Researcher: The target is pullulan synthetase from Mycosphaerellales, possibly just one domain of it: MPSFYQTTAILSLLSTLLPSPIAAAPTPAPLTNFLLITTTSPNPCTNTSALPNVSATSLFDPLDQTPFLLRLIGPGYDSLPRFNLSSSNANASLTTLTEGPEGFGEYVYTSIPPTQGAELTFLPPGAGKAVGGNGTLGLRGGFLLTVDGVAEGWAVCAGPEGEQVIAWKNSTTGCVDTYIQAVAKAPY

The starting minibinder is: DKERLEMIQEFFEQDKAIFEKIMAKYNKKDKEGELTDEQREKVLKWRDENIAFLKKMIAEIEELKAQ

Here is the predicted structure of the unmutated complex.
Amino acid sequence: MPSFYQTTAILSLLSTLLPSPIAAAPTPAPLTNFLLITTTSPNPCTNTSALPNVSATSLFDPLDQTPFLLRLIGPGYDSLPRFNLSSSNANASLTTLTEGPEGFGEYVYTSIPPTQGAELTFLPPGAGKAVGGNGTLGLRGGFLLTVDGVAEGWAVCAGPEGEQVIAWKNSTTGCVDTYIQAVAKAPY
Amino acid sequence: DKERLEMIQEFFEQDKAIFEKIMAKYNKKDKEGELTDEQREKVLKWRDENIAFLKKMIAEIEELKAQ
């Protein structure tokens, strides 16, 4: 559980003292080094203080390595891992810098191409290329997370331990549709 | 803000519930003799770390309520 929360206290305190500009609509280039939030609106959010963030995390079970998925995390964290959109592969993917399984170090995790119905999985360095879909991630308008230009299709579904997990085009009972937006600053 | 505090409390309860589910799984395995001594030590260390984390979250929530 400690790893769910990402263990950096300092940034949260500093963030409460800074002005929080709205996430910029990019004219010149898409956001880099951004956070992800979930929301019911496709429009740019101006107040994100009560919107859940998402991070690429595992459950950090001590004896059973769970996959790194996009999981909802609530407000109150000291800092949150950030993402970049990488086009180094044929399919653009999300990369994120986060602590390793023991809570130390910084490792770059990379999403696999989205598959209809499946969670968005992240792989550690050196894991090889996992078999996945062929969807390409993007930021429509510079902020709205898409698969092949489509922002409609993300859902929040229950994971096996009751956590909240992001899936692509999953219509299973109990999944709730959402948009995912890139924002420049922590909502809290 | 009350909305933010309510959300923090909601996620605390989710984290606590996840912790309890994983602990119940390993308590059962331990009773059934399915954990090695090394595995048991890892689970107990993880348990202690999570209890400490949850207590820290409770203190932070109570601080926010007092504001």

Modeller: All structures and binding effects here come from computation, not measurement.

Researcher: Is Ile8→Thr + Gln14→Arg, in the binder's first helix, likely to hurt the interaction? Ile8 rests on target Pro75, and Gln14 hydrogen-bonds to target Gln164.

Modeller: No, it should help, and this design becomes the template. Thr8 and Arg14 keep those contacts, and Arg14 adds a hydrogen bond to the target's Leu72 backbone. Arginine's reach probably contributes, though the edits aren't separated.

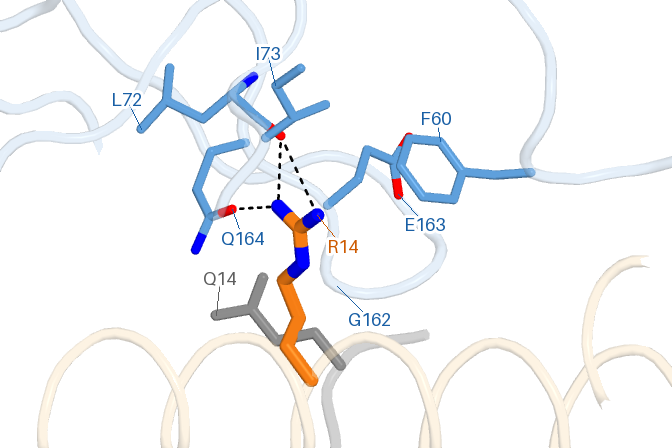
Gln14→Arg near target Leu72 and Gln164, with the old side chain gray, the new one orange and target residues blue. These views use one predicted model apiece and draw its polar contacts as dashes; the discussion ignores those that don't recur across predictions.

Researcher: What's the likely effect of Thr8→Ala + Arg14→Met + Phe53→Met + Met57→Leu? Besides the contacts just described, second-helix Phe53 lies against target Gly76 and Tyr77, while Met57 grazes Pro75 and Gly76.

Modeller: Likely a loss in binding. Met53 keeps its partners and Leu57 settles on target Pro75, but Ala8 hardly reaches that proline. Met14 lies along target Gly162 to Gln164 without arginine's hydrogen bonds, a plausible cost.

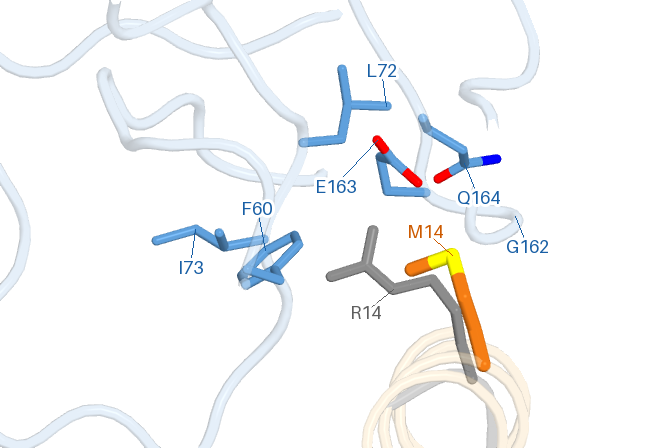
Arg14→Met beside target Leu72 and Gly162 to Gln164.

Researcher: How does Arg14→His + Met57→Gln rank? Arg14 bridges target Leu72 and Gln164, and Met57 skims Pro75 and Gly76.

Modeller: Below the template, by prediction. His14 bonds to the target's Gly162 backbone and Gln57 to its Pro75 backbone. Histidine may be too short to maintain the bridge.

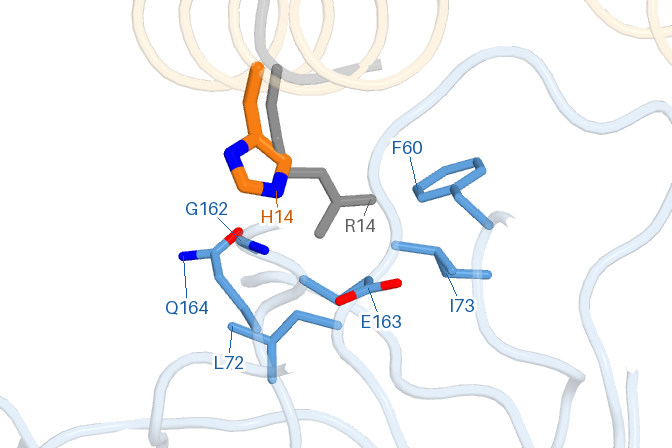
Arg14→His beside target Leu72, Gly162 and Gln164.

Researcher: Would Lys45→Arg hurt? This second-helix lysine has no lasting target contact.

Modeller: No, binding probably stays about the same, so the template stands. Arg45 finds no steady partner either, although binder Lys42 gains a salt bridge to target Glu102.

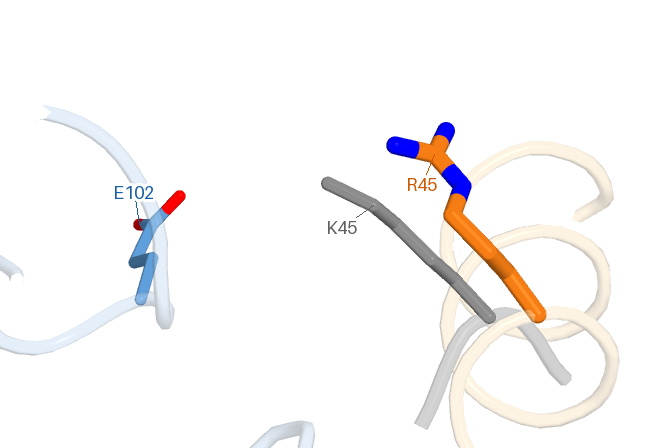
Lys45→Arg near target Glu102.

Researcher: What would Arg4→Met + Thr8→Gln do? In the template, Arg4 bonds to the target's Pro187 backbone and leans on Tyr188, while Thr8 touches Pro75.

Modeller: Likely weaken binding. Gln8 still meets target Pro75, and Met4 touches Ser49 and Tyr188, but the backbone bond disappears. Binder Met7 also leaves target Leu51, suggesting this end of the helix sits less snugly.

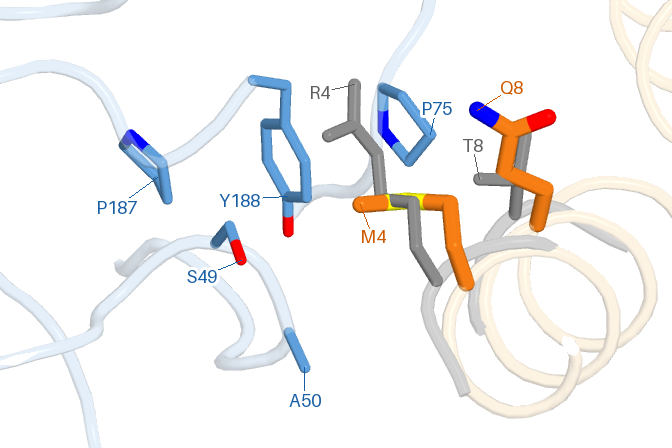
Arg4→Met + Thr8→Gln near target Ser49, Pro75, Pro187 and Tyr188.

Researcher: Where does Arg14→His + Ile18→His + Lys45→Asn + Trp46→Leu rank? Arg14 makes its bridge, Ile18 nestles against target Phe60, Glu161 and Glu163, Lys45 is free, and Trp46 sits on target Pro62.

Modeller: Far below the template in predicted binding. No reliable bound arrangement emerges, so new contacts can't be read. Making position 18 polar while shrinking Trp46 could undermine the packing, but no single edit can be blamed.

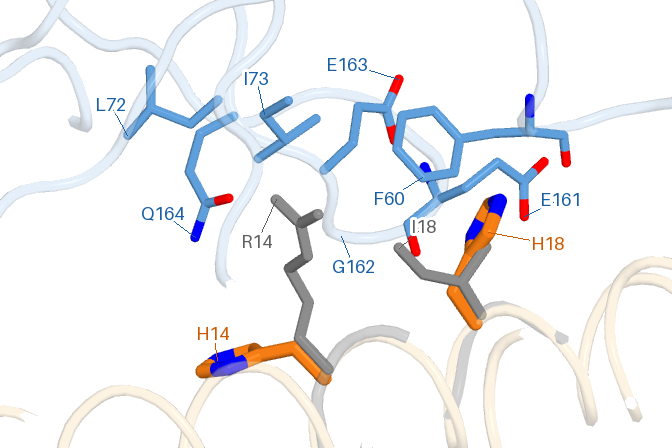
Ile18→His + Arg14→His, laid onto the template's pose, near target Phe60, Leu72 and Glu161 to Gln164.

Researcher: Is Thr8→Leu + Phe11→Trp + Glu13→Lys + Ile22→Met likely to hurt? Thr8 touches target Pro75, Phe11 lies against Pro52 and Leu72 to Gly74, Glu13 has no steady partner, and Ile22 meets target Phe60 and Asp61.

Modeller: Yes, it likely does. The edited positions keep their contacts, Trp11 also reaches target Pro75, and the second helix gains some. However, binder Arg4 loses target Pro187 and Tyr188, and binder Met7 loses Leu51. Extra bulk may displace the start of the first helix.

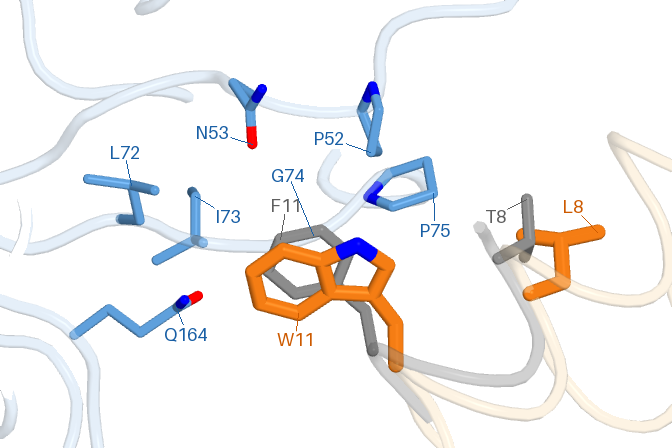
Phe11→Trp + Thr8→Leu near target Pro52 and Leu72 to Pro75.

Researcher: What's the likely effect of Glu49→Lys? This second-helix glutamate makes no steady target contact.

Modeller: Likely a gain in binding, and this becomes the template. Lys49 forms a salt bridge with target Glu99, touches Gly103 and bonds to its backbone. A positive charge apparently suits this acidic loop, outweighing the backbone bonds that binder Arg4 and Lys21 lose.

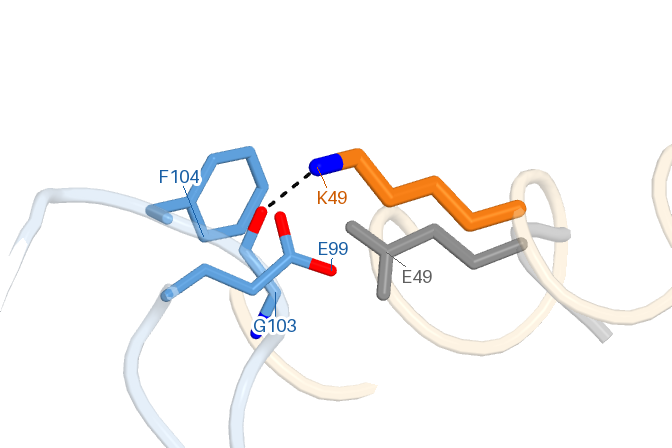
Glu49→Lys near target Glu99, Gly103 and Phe104.

Researcher: How does Lys45→Arg + Asn50→Gln + Phe53→Ile + Glu60→Asp rank? Lys45 now touches target Phe104, Asn50 brushes Leu59, Phe53 covers Gly76 and Tyr77, and binder Glu60 grazes target Pro75 and Gly76.

Modeller: Above the template in the predictions, so all these edits carry forward. Each position keeps its partners, and binder Lys56 gains contact with target Gly76. The smaller Ile53 might let the helix settle closer, but the contacts don't clearly explain the gain.

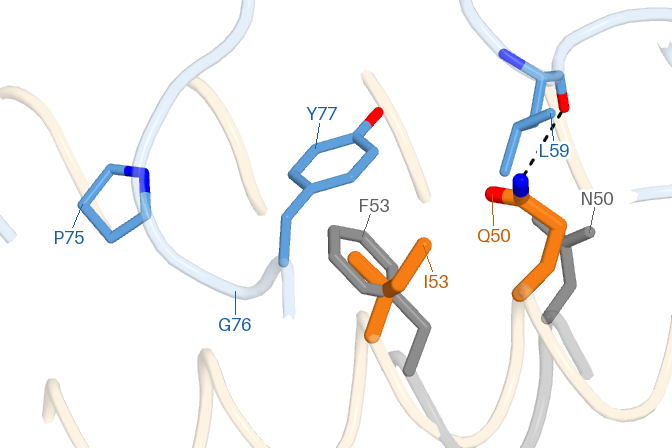
Phe53→Ile + Asn50→Gln near target Leu59 and Pro75 to Tyr77.

Researcher: Would Glu3→Ala hurt? Glu3, near the binder's N-terminus, only brushes target Ala50.

Modeller: No, the interaction probably stays much the same, and the template is kept. Ala3 is just as peripheral, so this side chain seems to matter little.

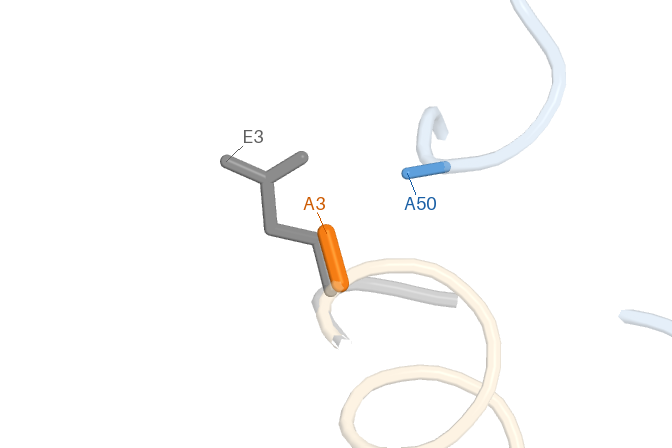
Glu3→Ala near target Ala50.

Researcher: What would Ile18→Val do? Ile18, midway along the first helix, fits against target Phe60, Glu161 and Glu163.

Modeller: Likely cause a large loss in binding. Val18 keeps the glutamates but misses target Phe60. Binder Arg14 also loses its bond to the target's Leu72 backbone, and a new salt bridge from binder Asp15 to target Arg71 doesn't compensate. Isoleucine's extra carbon seems to fill a hydrophobic space that helps seat the helix.

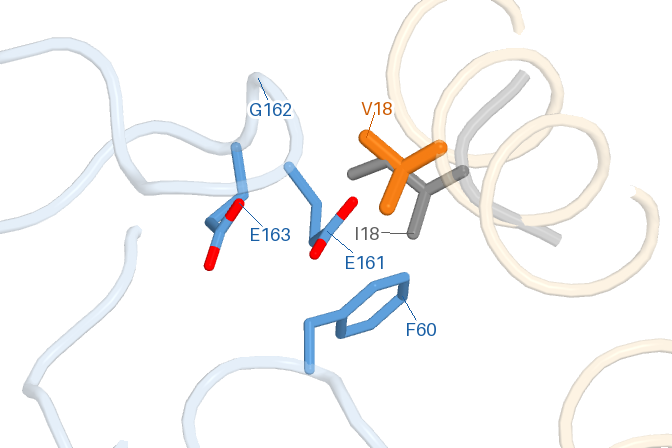
Ile18→Val beside target Phe60 and Glu161 to Glu163.

Researcher: Where does Arg45→Trp + Lys49→Ser rank? Arg45 leans on target Phe104, and Lys49 holds Glu99 and Gly103.

Modeller: It is predicted to fall below the template. Trp45 spreads over target Pro101 to Gly103, but Ser49 has no steady contact, and binder Trp46 leaves target Glu102. The added packing probably cannot replace lysine's salt bridge and hydrogen bond.

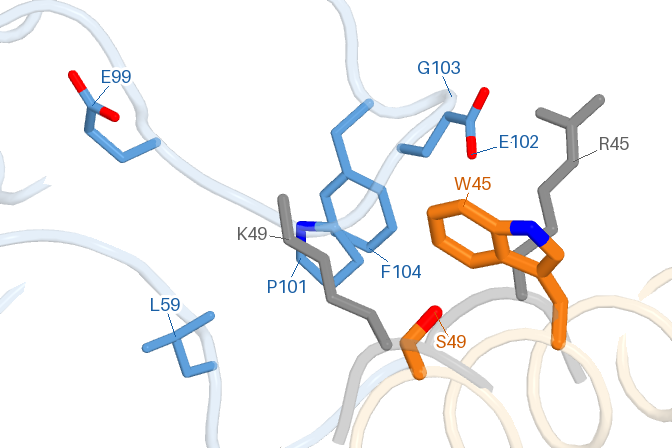
Arg45→Trp + Lys49→Ser near target Glu99 and Pro101 to Phe104.

Researcher: Is Tyr26→Trp + Lys42→Leu likely to hurt? First-helix Tyr26 hydrogen-bonds to target Asp61 and lies along Asp61 to Leu63, and second-helix Lys42 touches Leu63.

Modeller: Yes, it likely hurts. Trp26 keeps the bond but loses target Pro62, while Leu42 touches Leu63 and Glu102. The larger ring may fit this loop less well, or removing a positive charge near acidic residues may be the cost.

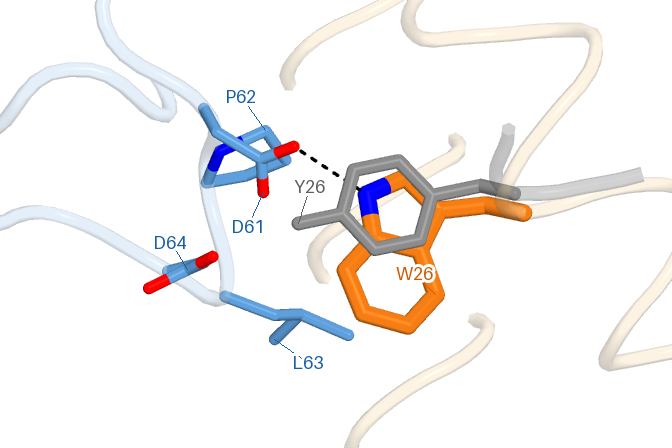
Tyr26→Trp beside target Asp61 to Asp64.

Researcher: What's the likely effect of Arg14→Glu + Ile22→Asp + Lys25→Glu + Tyr26→Lys? Arg14 engages target Leu72, Glu163 and Gln164. The others all meet target Asp61, Lys25 through a salt bridge.

Modeller: Likely a large loss in binding, with no dependable placement of the binder. The new acidic side chains would face target Asp61 and Glu163, so repulsion is a reasonable inference, alongside the loss of tyrosine's ring.

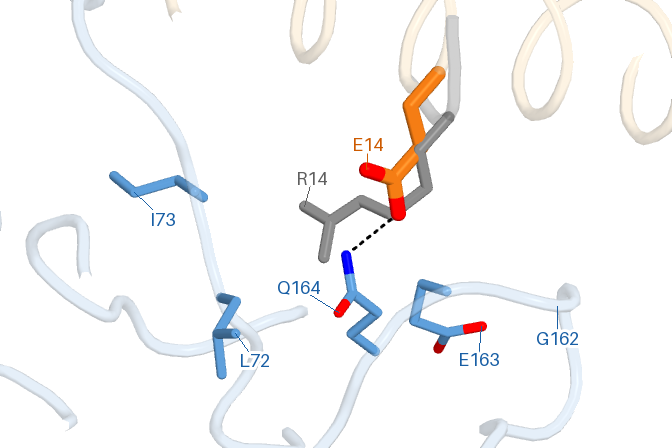
Arg14→Glu near target Leu72 and Gly162 to Gln164.

Researcher: How does Tyr26→Ser + Lys49→Ser rank? Tyr26 grips target Asp61 to Leu63, and Lys49 holds Glu99 and Gly103.

Modeller: Far below the template, as modelled. Neither serine makes steady contact, and binder Lys25 loses its salt bridge to target Asp61. Serine is presumably too short at both sites. The earlier Ser49 design fell less, which points toward Tyr26, though that design also carried Trp45.

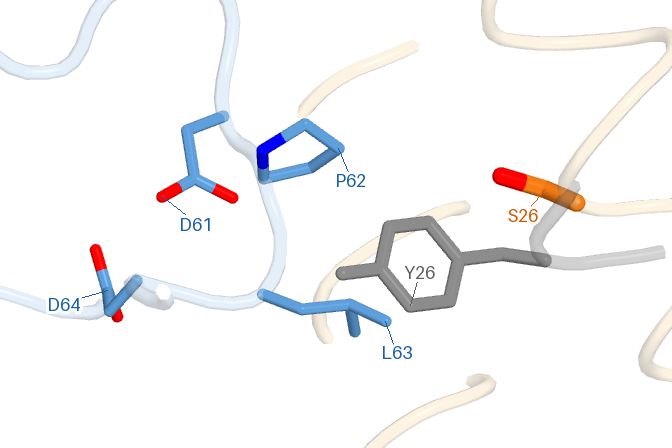
Tyr26→Ser beside target Asp61 to Asp64.

Researcher: Which design is best overall, and what does this target want?

Modeller: The best carries Ile8→Thr + Gln14→Arg + Lys45→Arg + Glu49→Lys + Asn50→Gln + Phe53→Ile + Glu60→Asp. It has a confidently modelled interface and is predicted to bind far better than the start: DKERLEMTQEFFERDKAIFEKIMAKYNKKDKEGELTDEQREKVLRWRDKQIAILKKMIADIEELKAQ

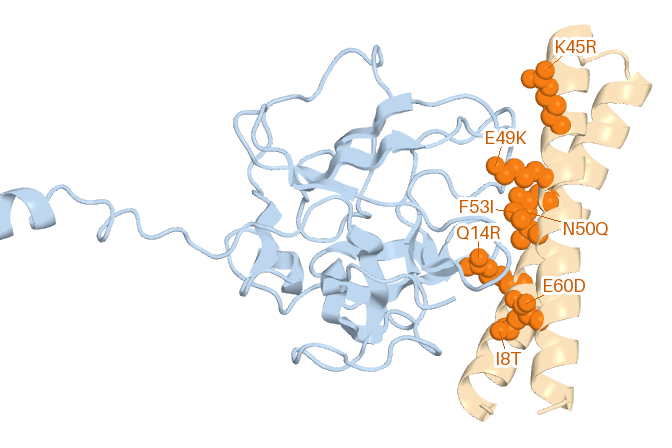
The final complex, with the target pale blue, the binder pale orange and side chains that differ from the start as orange spheres.

Modeller: The predictions favor closely fitted hydrophobic side chains flanked by long, positive ones. On the binder, Ile18 should reach target Phe60, Phe11 lie against Pro52 and Leu72 to Gly74, and Tyr26 and Trp46 cover the loop around Pro62. Binder Met7 and Ile53 add packing along target Pro75 to Tyr77.

Around these, binder Arg14 hydrogen-bonds to target Leu72 and Gln164, and binder Lys49 pairs with target Glu99. Binder Lys21, Lys25 and Lys56 meet target Glu161, Asp61 and Asp78, respectively.

The clearest thing to avoid is shortening Ile18. Combined edits also argue against small residues at binder positions 26 and 49, tryptophan at 11 or 26, replacing Arg14, and placing acidic side chains opposite the target's acidic patches.